# Designing a nanobody against a Bacteroidia type I restriction enzyme R protein domain

This site asks a binder to handle two kinds of chemistry at once. Nonpolar side chains from a helix and neighboring strands offer a surface to bury, while amides, a histidine, an arginine and exposed backbone offer polar groups that cost energy to cover unless they find partners.

The target was a Bacteroidia protein annotated as containing a type I restriction enzyme R protein N-terminal domain, and the sequence may represent a single domain of it. Every structure and effect on binding described here came from computation, not experiment.

Target sequence: MQALKLPPFDARVKEEKGKKHIFDIIRKKFVVLTPEEWVRQHFIHFMLAAKYPASLMAVERMVVVNGLRQRADIVLYNRQGKPALIVECKAPEVPVNNTTLAQAARYNIPLQVDYLVVTNGMDNYCILLDKTGQNHQVIGQMPDFETINGKTV

Starting nanobody: QVQLVESGGGSVQAGGSLRLSCAASGQPLILLTMGWFRQAPGKEREGVAALKALSDSTYYADSVKGRFTVSLDNAKNTVYLQMNSLKPEDTALYYCAAANRSPDRVLDPRIYAYWGQGTQVTVSA

Residues are numbered sequentially along each chain, not by an antibody scheme. In the starting model, the nanobody's CDR1 lay against target Leu101, Tyr125, Ile127 and Val138, and hydrogen-bonded to target Asn98, as did framework Asn74 and Asn77. CDR2 met target Ala105 and the stretch from Gln134 to His136, while CDR3 paired its backbone with the target strand running from His136 to Val138.

All substitutions were in the nanobody. Each trial was compared with the parent, meaning the best design up to that point.

## 1. Asn100Ser + Ser102Tyr

The CDR3 pair Asn100Ser + Ser102Tyr was disfavored by the calculation and was not kept. In the parent, Asn100 made a backbone-to-backbone hydrogen bond with target Val138. Ser102 did the same with target His136 and formed further hydrogen bonds to that residue.

The variant could not be placed on the target with confidence. A tyrosine ring may be too bulky where a small serine let two backbones approach closely, but the effects of the two substitutions could not be separated.

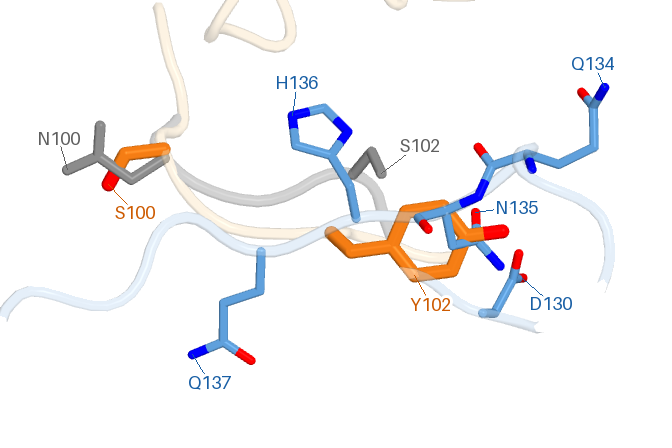
Asn100Ser + Ser102Tyr overlaid on the parent's pose near target Asn135, His136 and Gln137, with old side chains in gray, new ones in orange and target residues in blue. The close-ups each come from a single predicted structure, whose polar contacts are dashed; the text goes by what most predictions agree on, which may be fewer bonds.

## 2. Leu54Ile

Leu54Ile, in CDR2, was expected to hurt binding. The parent's leucine rested against target Ala105 and His136, bridging the helix and a strand, whereas the isoleucine variant had no reliable binding pose. The two residues have the same size and similar hydrophobicity, but isoleucine branches closer to the backbone. This suggested that the spot was sensitive to side-chain shape.

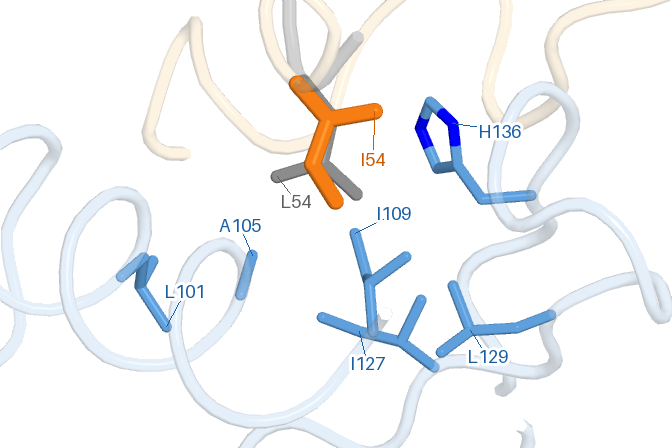
Leu54Ile beside target Leu101, Ala105, Ile109 and His136.

## 3. Leu54Thr

Leu54Thr was inferior by the score, so leucine stayed. The model no longer settled on a trustworthy complex. Threonine branches early like isoleucine and is also shorter and more polar, so it probably could not reproduce leucine's nonpolar fit against target Ala105 and His136.

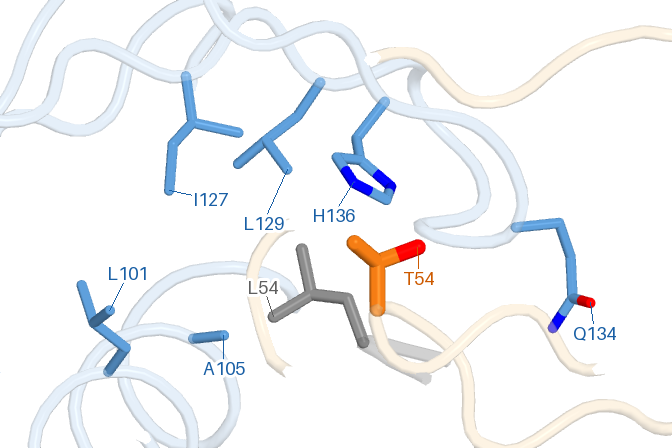
Leu54Thr superimposed on the parent's pose near target Ala105, Ile127 and His136.

## 4. Leu31Asn

The calculation disfavored Leu31Asn, in CDR1. Leu31 had nestled among target Leu101, Tyr125, Ile127 and Val138, with its backbone hydrogen-bonded to target His136. With asparagine, the placement of the nanobody became uncertain. Asparagine has roughly leucine's outline, but its amide would likely have to give up water without finding good partners in this largely nonpolar patch.

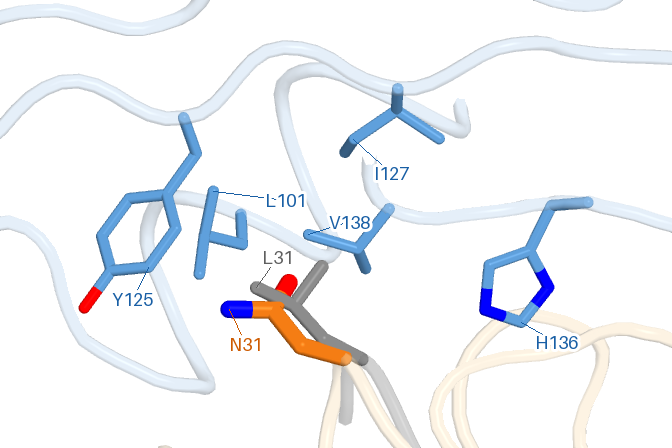
Leu31Asn laid onto the parent's pose among target Leu101, Tyr125, Ile127 and Val138.

## 5. Pro28Asp + Lys52Tyr

Together, Pro28Asp + Lys52Tyr were expected to hurt, and both were discarded. Pro28 in CDR1 had leaned on target Leu101 and Tyr125, and Lys52 in CDR2 had hydrogen-bonded to target Asn135.

No dependable pose emerged for the variant. Aspartate would bring a charge to a nonpolar contact and remove proline's restraint on the loop, while tyrosine would replace a flexible hydrogen-bond donor with a rigid ring. Either or both could have been responsible.

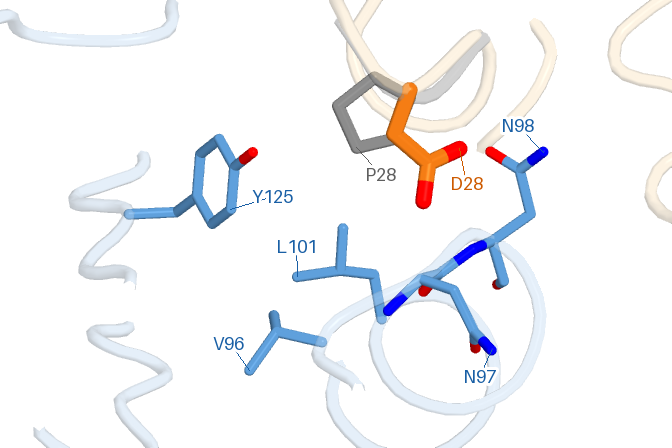
Pro28Asp shown on the parent's pose near target Asn98, Leu101 and Tyr125.

## 6. Leu31Phe

Leu31Phe proved inferior by the score and was dropped. Phenylalanine preserved the hydrophobic character of the contact with target Leu101, Tyr125, Ile127 and Val138, yet the predicted complex was unreliable. Taken with the asparagine result, this implied that the patch needed both a nonpolar side chain and a suitable shape, which a broad, flat ring may not provide.

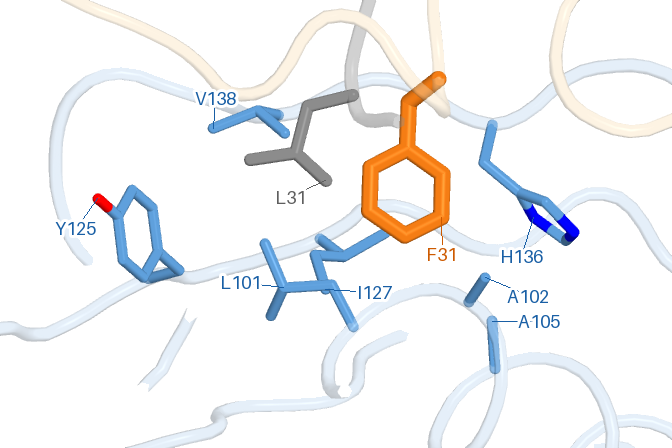
Leu31Phe among target Leu101, Tyr125, Ile127 and Val138.

## 7. Ile111Val

Ile111Val, in CDR3, left the score essentially unchanged, and the parent was retained. Neither isoleucine nor valine made lasting contact with the target, so trimming one carbon plausibly mattered little. Elsewhere, nanobody Ser102 gained a packing contact with target Asn135, without a discernible benefit.

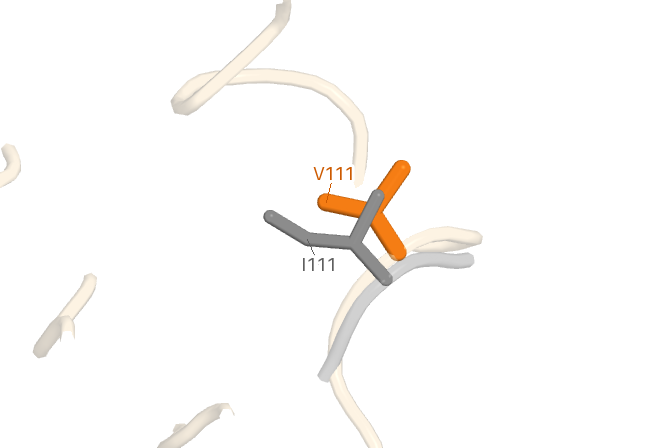
Ile111Val, with no target residue near enough to be drawn.

## 8. Leu54Tyr

Leu54Tyr was disfavored by the calculation. In place of leucine's contacts with target Ala105 and His136, there was no well-defined binding arrangement. A larger aromatic residue had thus fared like the isomer and the smaller polar residue, consistent with a space that matched leucine closely.

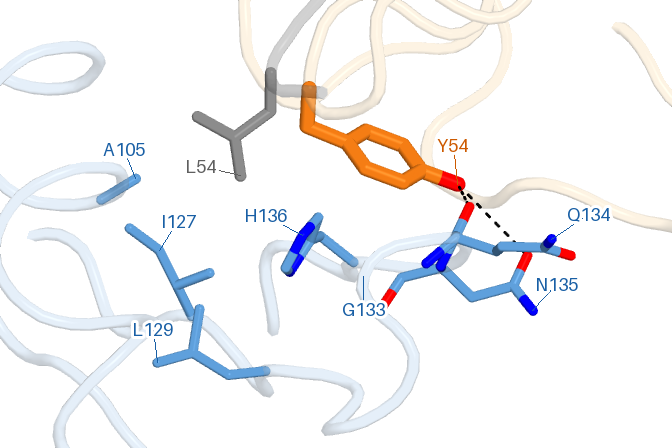
Leu54Tyr near target Ala105, Ile127, Leu129 and His136.

## 9. Ser55Tyr

Ser55Tyr, in CDR2, was strongly favored by the calculation, and the variant became the parent. Serine had touched only target Gln134. Tyrosine lay along target Gly133, Gln134, Asn135 and His136, hydrogen-bonding to the backbone of the last two and to the histidine side chain.

Its neighbors changed as well. The backbones of nanobody Ala53 and Leu54 gained hydrogen bonds to target Arg106, and nanobody Asp56 formed a salt bridge with the same arginine. The bond from nanobody Ser57 to target Gln134 was lost.

Tyrosine probably suited this loop because it combines a broad packing surface with a hydroxyl for exposed polar groups. It may also have seated CDR2 so that the residues around it could reach the helix.

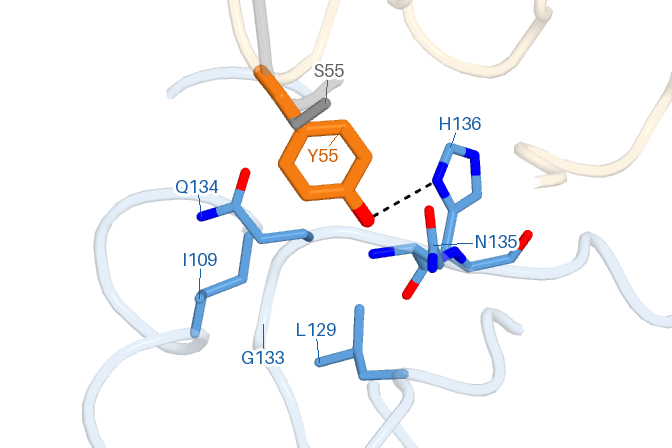
Ser55Tyr beside target Gly133, Gln134, Asn135 and His136.

## 10. Ile30Gln

Ile30Gln, in CDR1, was expected to hurt considerably and was rejected. Glutamine kept the backbone hydrogen bond to target Asn98 and still packed against target Asn98 and Ala102, but it lost isoleucine's contact with target Leu101. All three CDR2 links to target Arg106 also disappeared.

The backbone bond evidently did not suffice. Nonpolar packing on the helix may have helped hold the nanobody at an angle that let CDR2 engage the arginine.

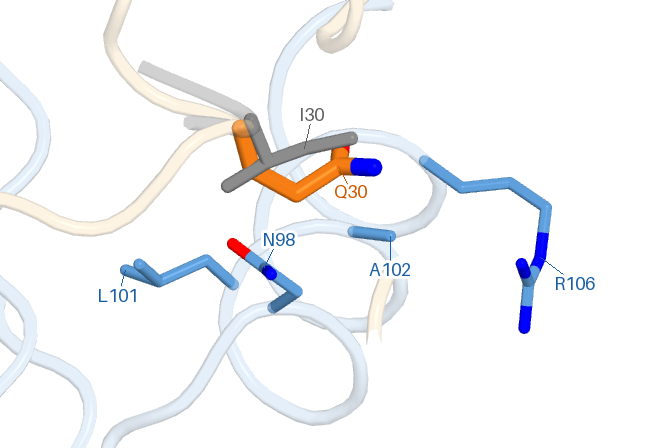
Ile30Gln next to target Asn98, Leu101, Ala102 and Arg106.

## 11. Tyr55Lys + Pro103His

By the score, Tyr55Lys + Pro103His was far inferior to the parent, which stayed in place. Lysine only grazed target Ile109, Gly133 and Gln134, replacing neither the tyrosine's packing nor its hydrogen bonds. In CDR3, histidine brushed target Asn135 as lightly as proline had.

Nanobody Ser102 gained a hydrogen bond to target Asn135, but Ala53, Leu54 and Asp56 all let go of target Arg106. The contacts pointed to losing the tyrosine as the likelier cause, although a contribution from Pro103His could not be excluded.

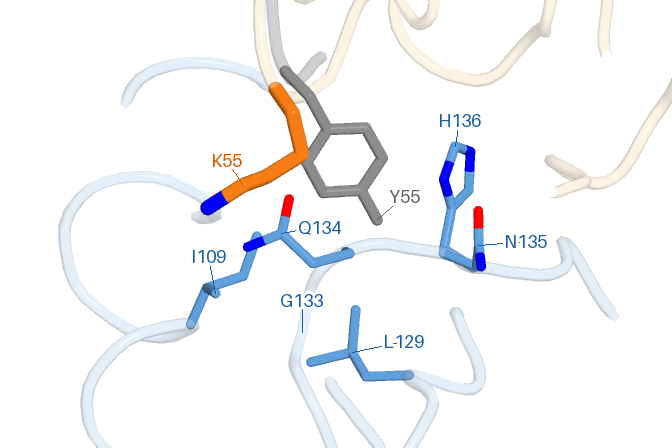
Tyr55Lys near target Ile109, Gly133, Gln134 and His136.

## 12. Asp104Ser

The calculation was indifferent to Asp104Ser, in CDR3, and aspartate was kept. It had hydrogen-bonded to target Asn135, whereas serine made no consistent target contact. That bond seemed to be worth little, perhaps because water could satisfy the same groups. A hydrogen bond visible in a model does not necessarily add to predicted affinity.

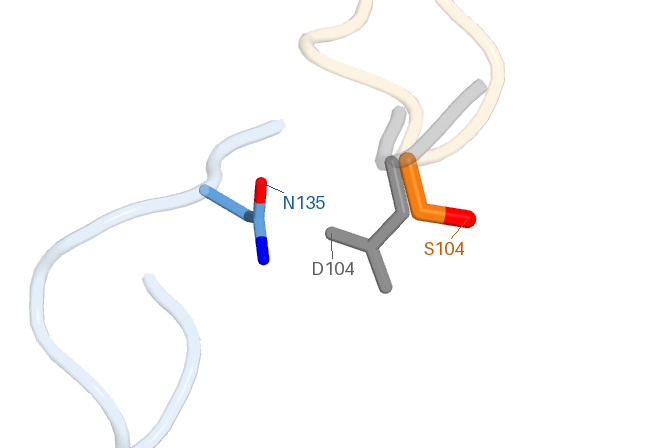
Asp104Ser beside target Asn135.

## 13. Leu31Arg

Leu31Arg was heavily disfavored by the calculation and was set aside. Once arginine replaced the leucine that had packed on target Leu101, Tyr125, Ile127 and Val138, the model offered no credible pose. A long, charged side chain would be costly to bury there. Along with the asparagine and phenylalanine results, this suggested a preference for a medium-sized aliphatic residue.

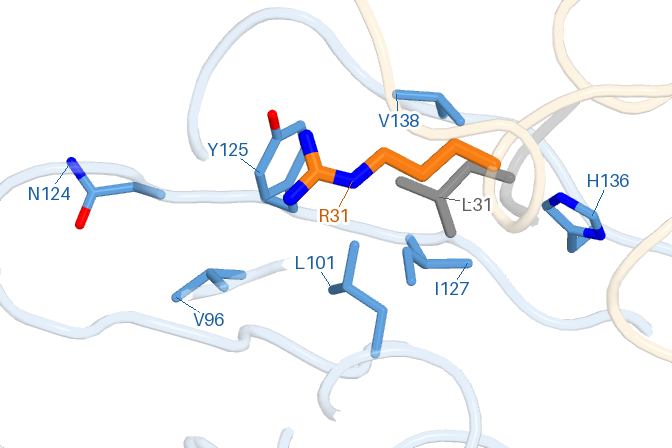
Leu31Arg overlaid on the parent's pose among target Leu101, Tyr125, Ile127 and Val138.

## 14. Leu29Ile + Asp108Gly

Leu29Ile + Asp108Gly was superior by the score, and both substitutions were carried forward. Position 29 in CDR1 made the same backbone hydrogen bond to target Asn98 before and after. Position 108 in CDR3 had no persistent target contact as either aspartate or glycine.

The contacts did not explain the gain. Altered loop conformations or the removal of a negative charge could have contributed, but neither substitution was tested alone.

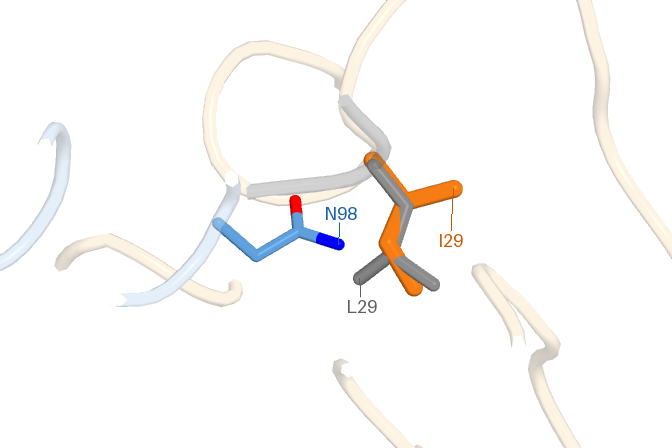
Leu29Ile near target Asn98.

## 15. Gln27Tyr

Gln27Tyr, in CDR1, was expected to help and was adopted into the parent. Glutamine had made only glancing contact with target Val138, while tyrosine packed against both target Tyr125 and Val138. The ring probably covered more of the nonpolar strand surface, extending the patch already engaged by nanobody Pro28 and Leu31.

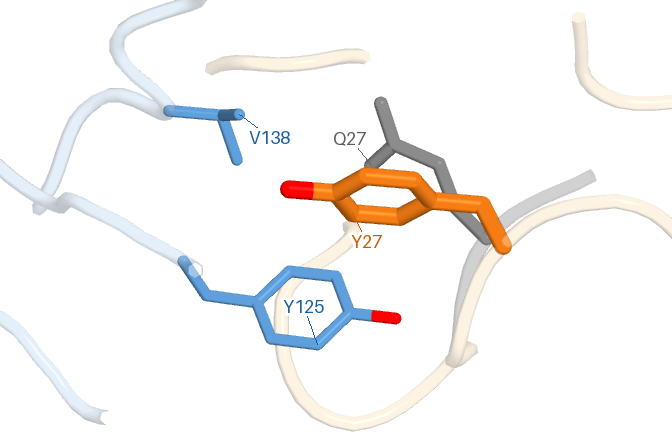
Gln27Tyr beside target Tyr125 and Val138.

## 16. Arg110Ser

Arg110Ser, in CDR3, was expected neither to help nor to hurt, so the parent stood. Neither residue engaged the target steadily. The loss of a large, charged side chain was presumably tolerated because the position lay outside the interface.

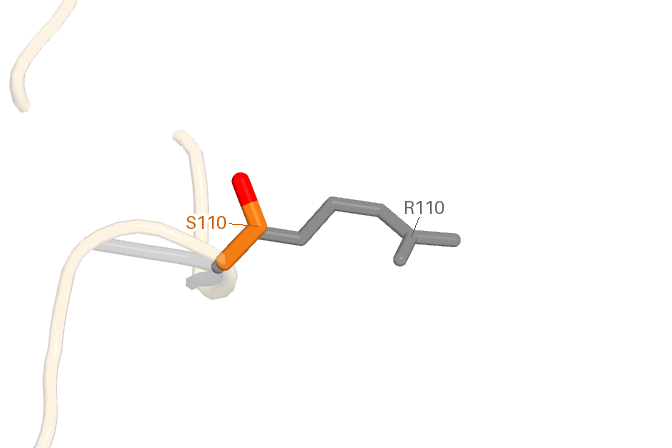
Arg110Ser, with no target residue close enough to appear.

## 17. Leu54Gln

Leu54Gln came out far inferior by the score, and leucine was retained. In this parent, Leu54 packed against target Ala102, Ala105, Ile109 and His136, and its backbone hydrogen-bonded to target Arg106. The glutamine variant could not be confidently positioned.

Glutamine has enough reach, but it would put an amide among mostly nonpolar neighbors. With the isoleucine, threonine and tyrosine results, this suggested that the position needed leucine's shape as well as its hydrophobicity.

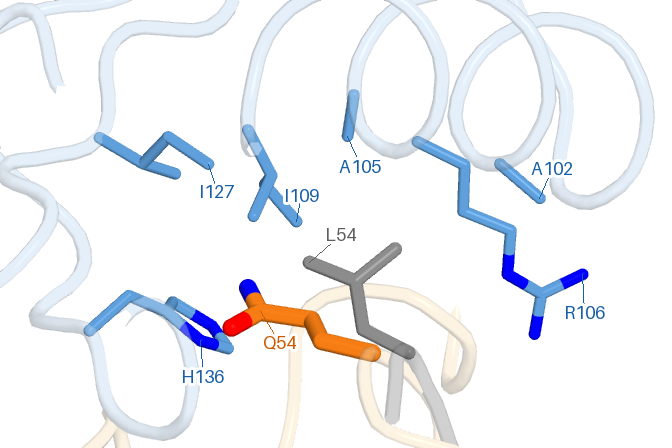
Leu54Gln laid onto the parent's pose near target Ala102, Ala105, Arg106, Ile109 and His136.

## The final design

The best design was the variant from trial 15, carrying Gln27Tyr + Leu29Ile + Ser55Tyr + Asp108Gly. It was far superior to the starting nanobody by the score, and its interface was predicted with confidence.

Final nanobody: QVQLVESGGGSVQAGGSLRLSCAASGYPIILLTMGWFRQAPGKEREGVAALKALYDSTYYADSVKGRFTVSLDNAKNTVYLQMNSLKPEDTALYYCAAANRSPDRVLGPRIYAYWGQGTQVTVSA

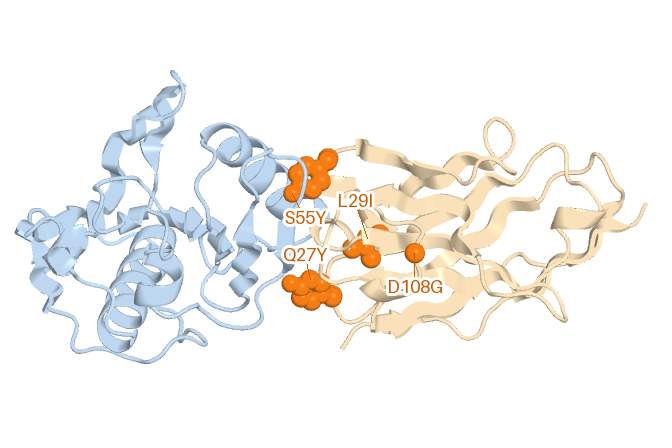
The whole final complex, with the target in pale blue, the nanobody in pale orange and side chains that differ from the start as orange spheres.

## What this target wants from a binder

The predictions favored a core of closely fitted aliphatic side chains. Nanobody Leu31 sat against target Leu101, Tyr125 and Ile127, nanobody Leu54 lay between the target's helix and His136, and nanobody Ile30 covered target Leu101 and Ala102. Every replacement tried at these positions was disfavored, including the seemingly conservative Leu54Ile.

Beside that core, the predictions favored tyrosines where the starting contacts had been sparse. Nanobody Tyr55 supplied packing and hydrogen bonds along target Gly133 to His136, and its arrival coincided with CDR2 engaging target Arg106 through two backbone bonds and the Asp56 salt bridge. Nanobody Tyr27 added coverage of target Tyr125 and Val138.

The modelled interface also retained hydrogen bonds from CDR1 and the framework to target Asn98, and backbone pairing of nanobody Asn100 and Ser102 with target Val138 and His136. Those two residues, like nanobody Pro28 and Lys52, were changed only in disfavored pairs, so keeping them is prudent although their individual needs remain unknown. Nanobody positions 104, 110 and 111 each tolerated the one substitution tried.

On this computed evidence, a binder should avoid polar or charged side chains at positions 30, 31 and 54, aromatic rings in place of the two core leucines, and changes that pull CDR2 away from target Arg106.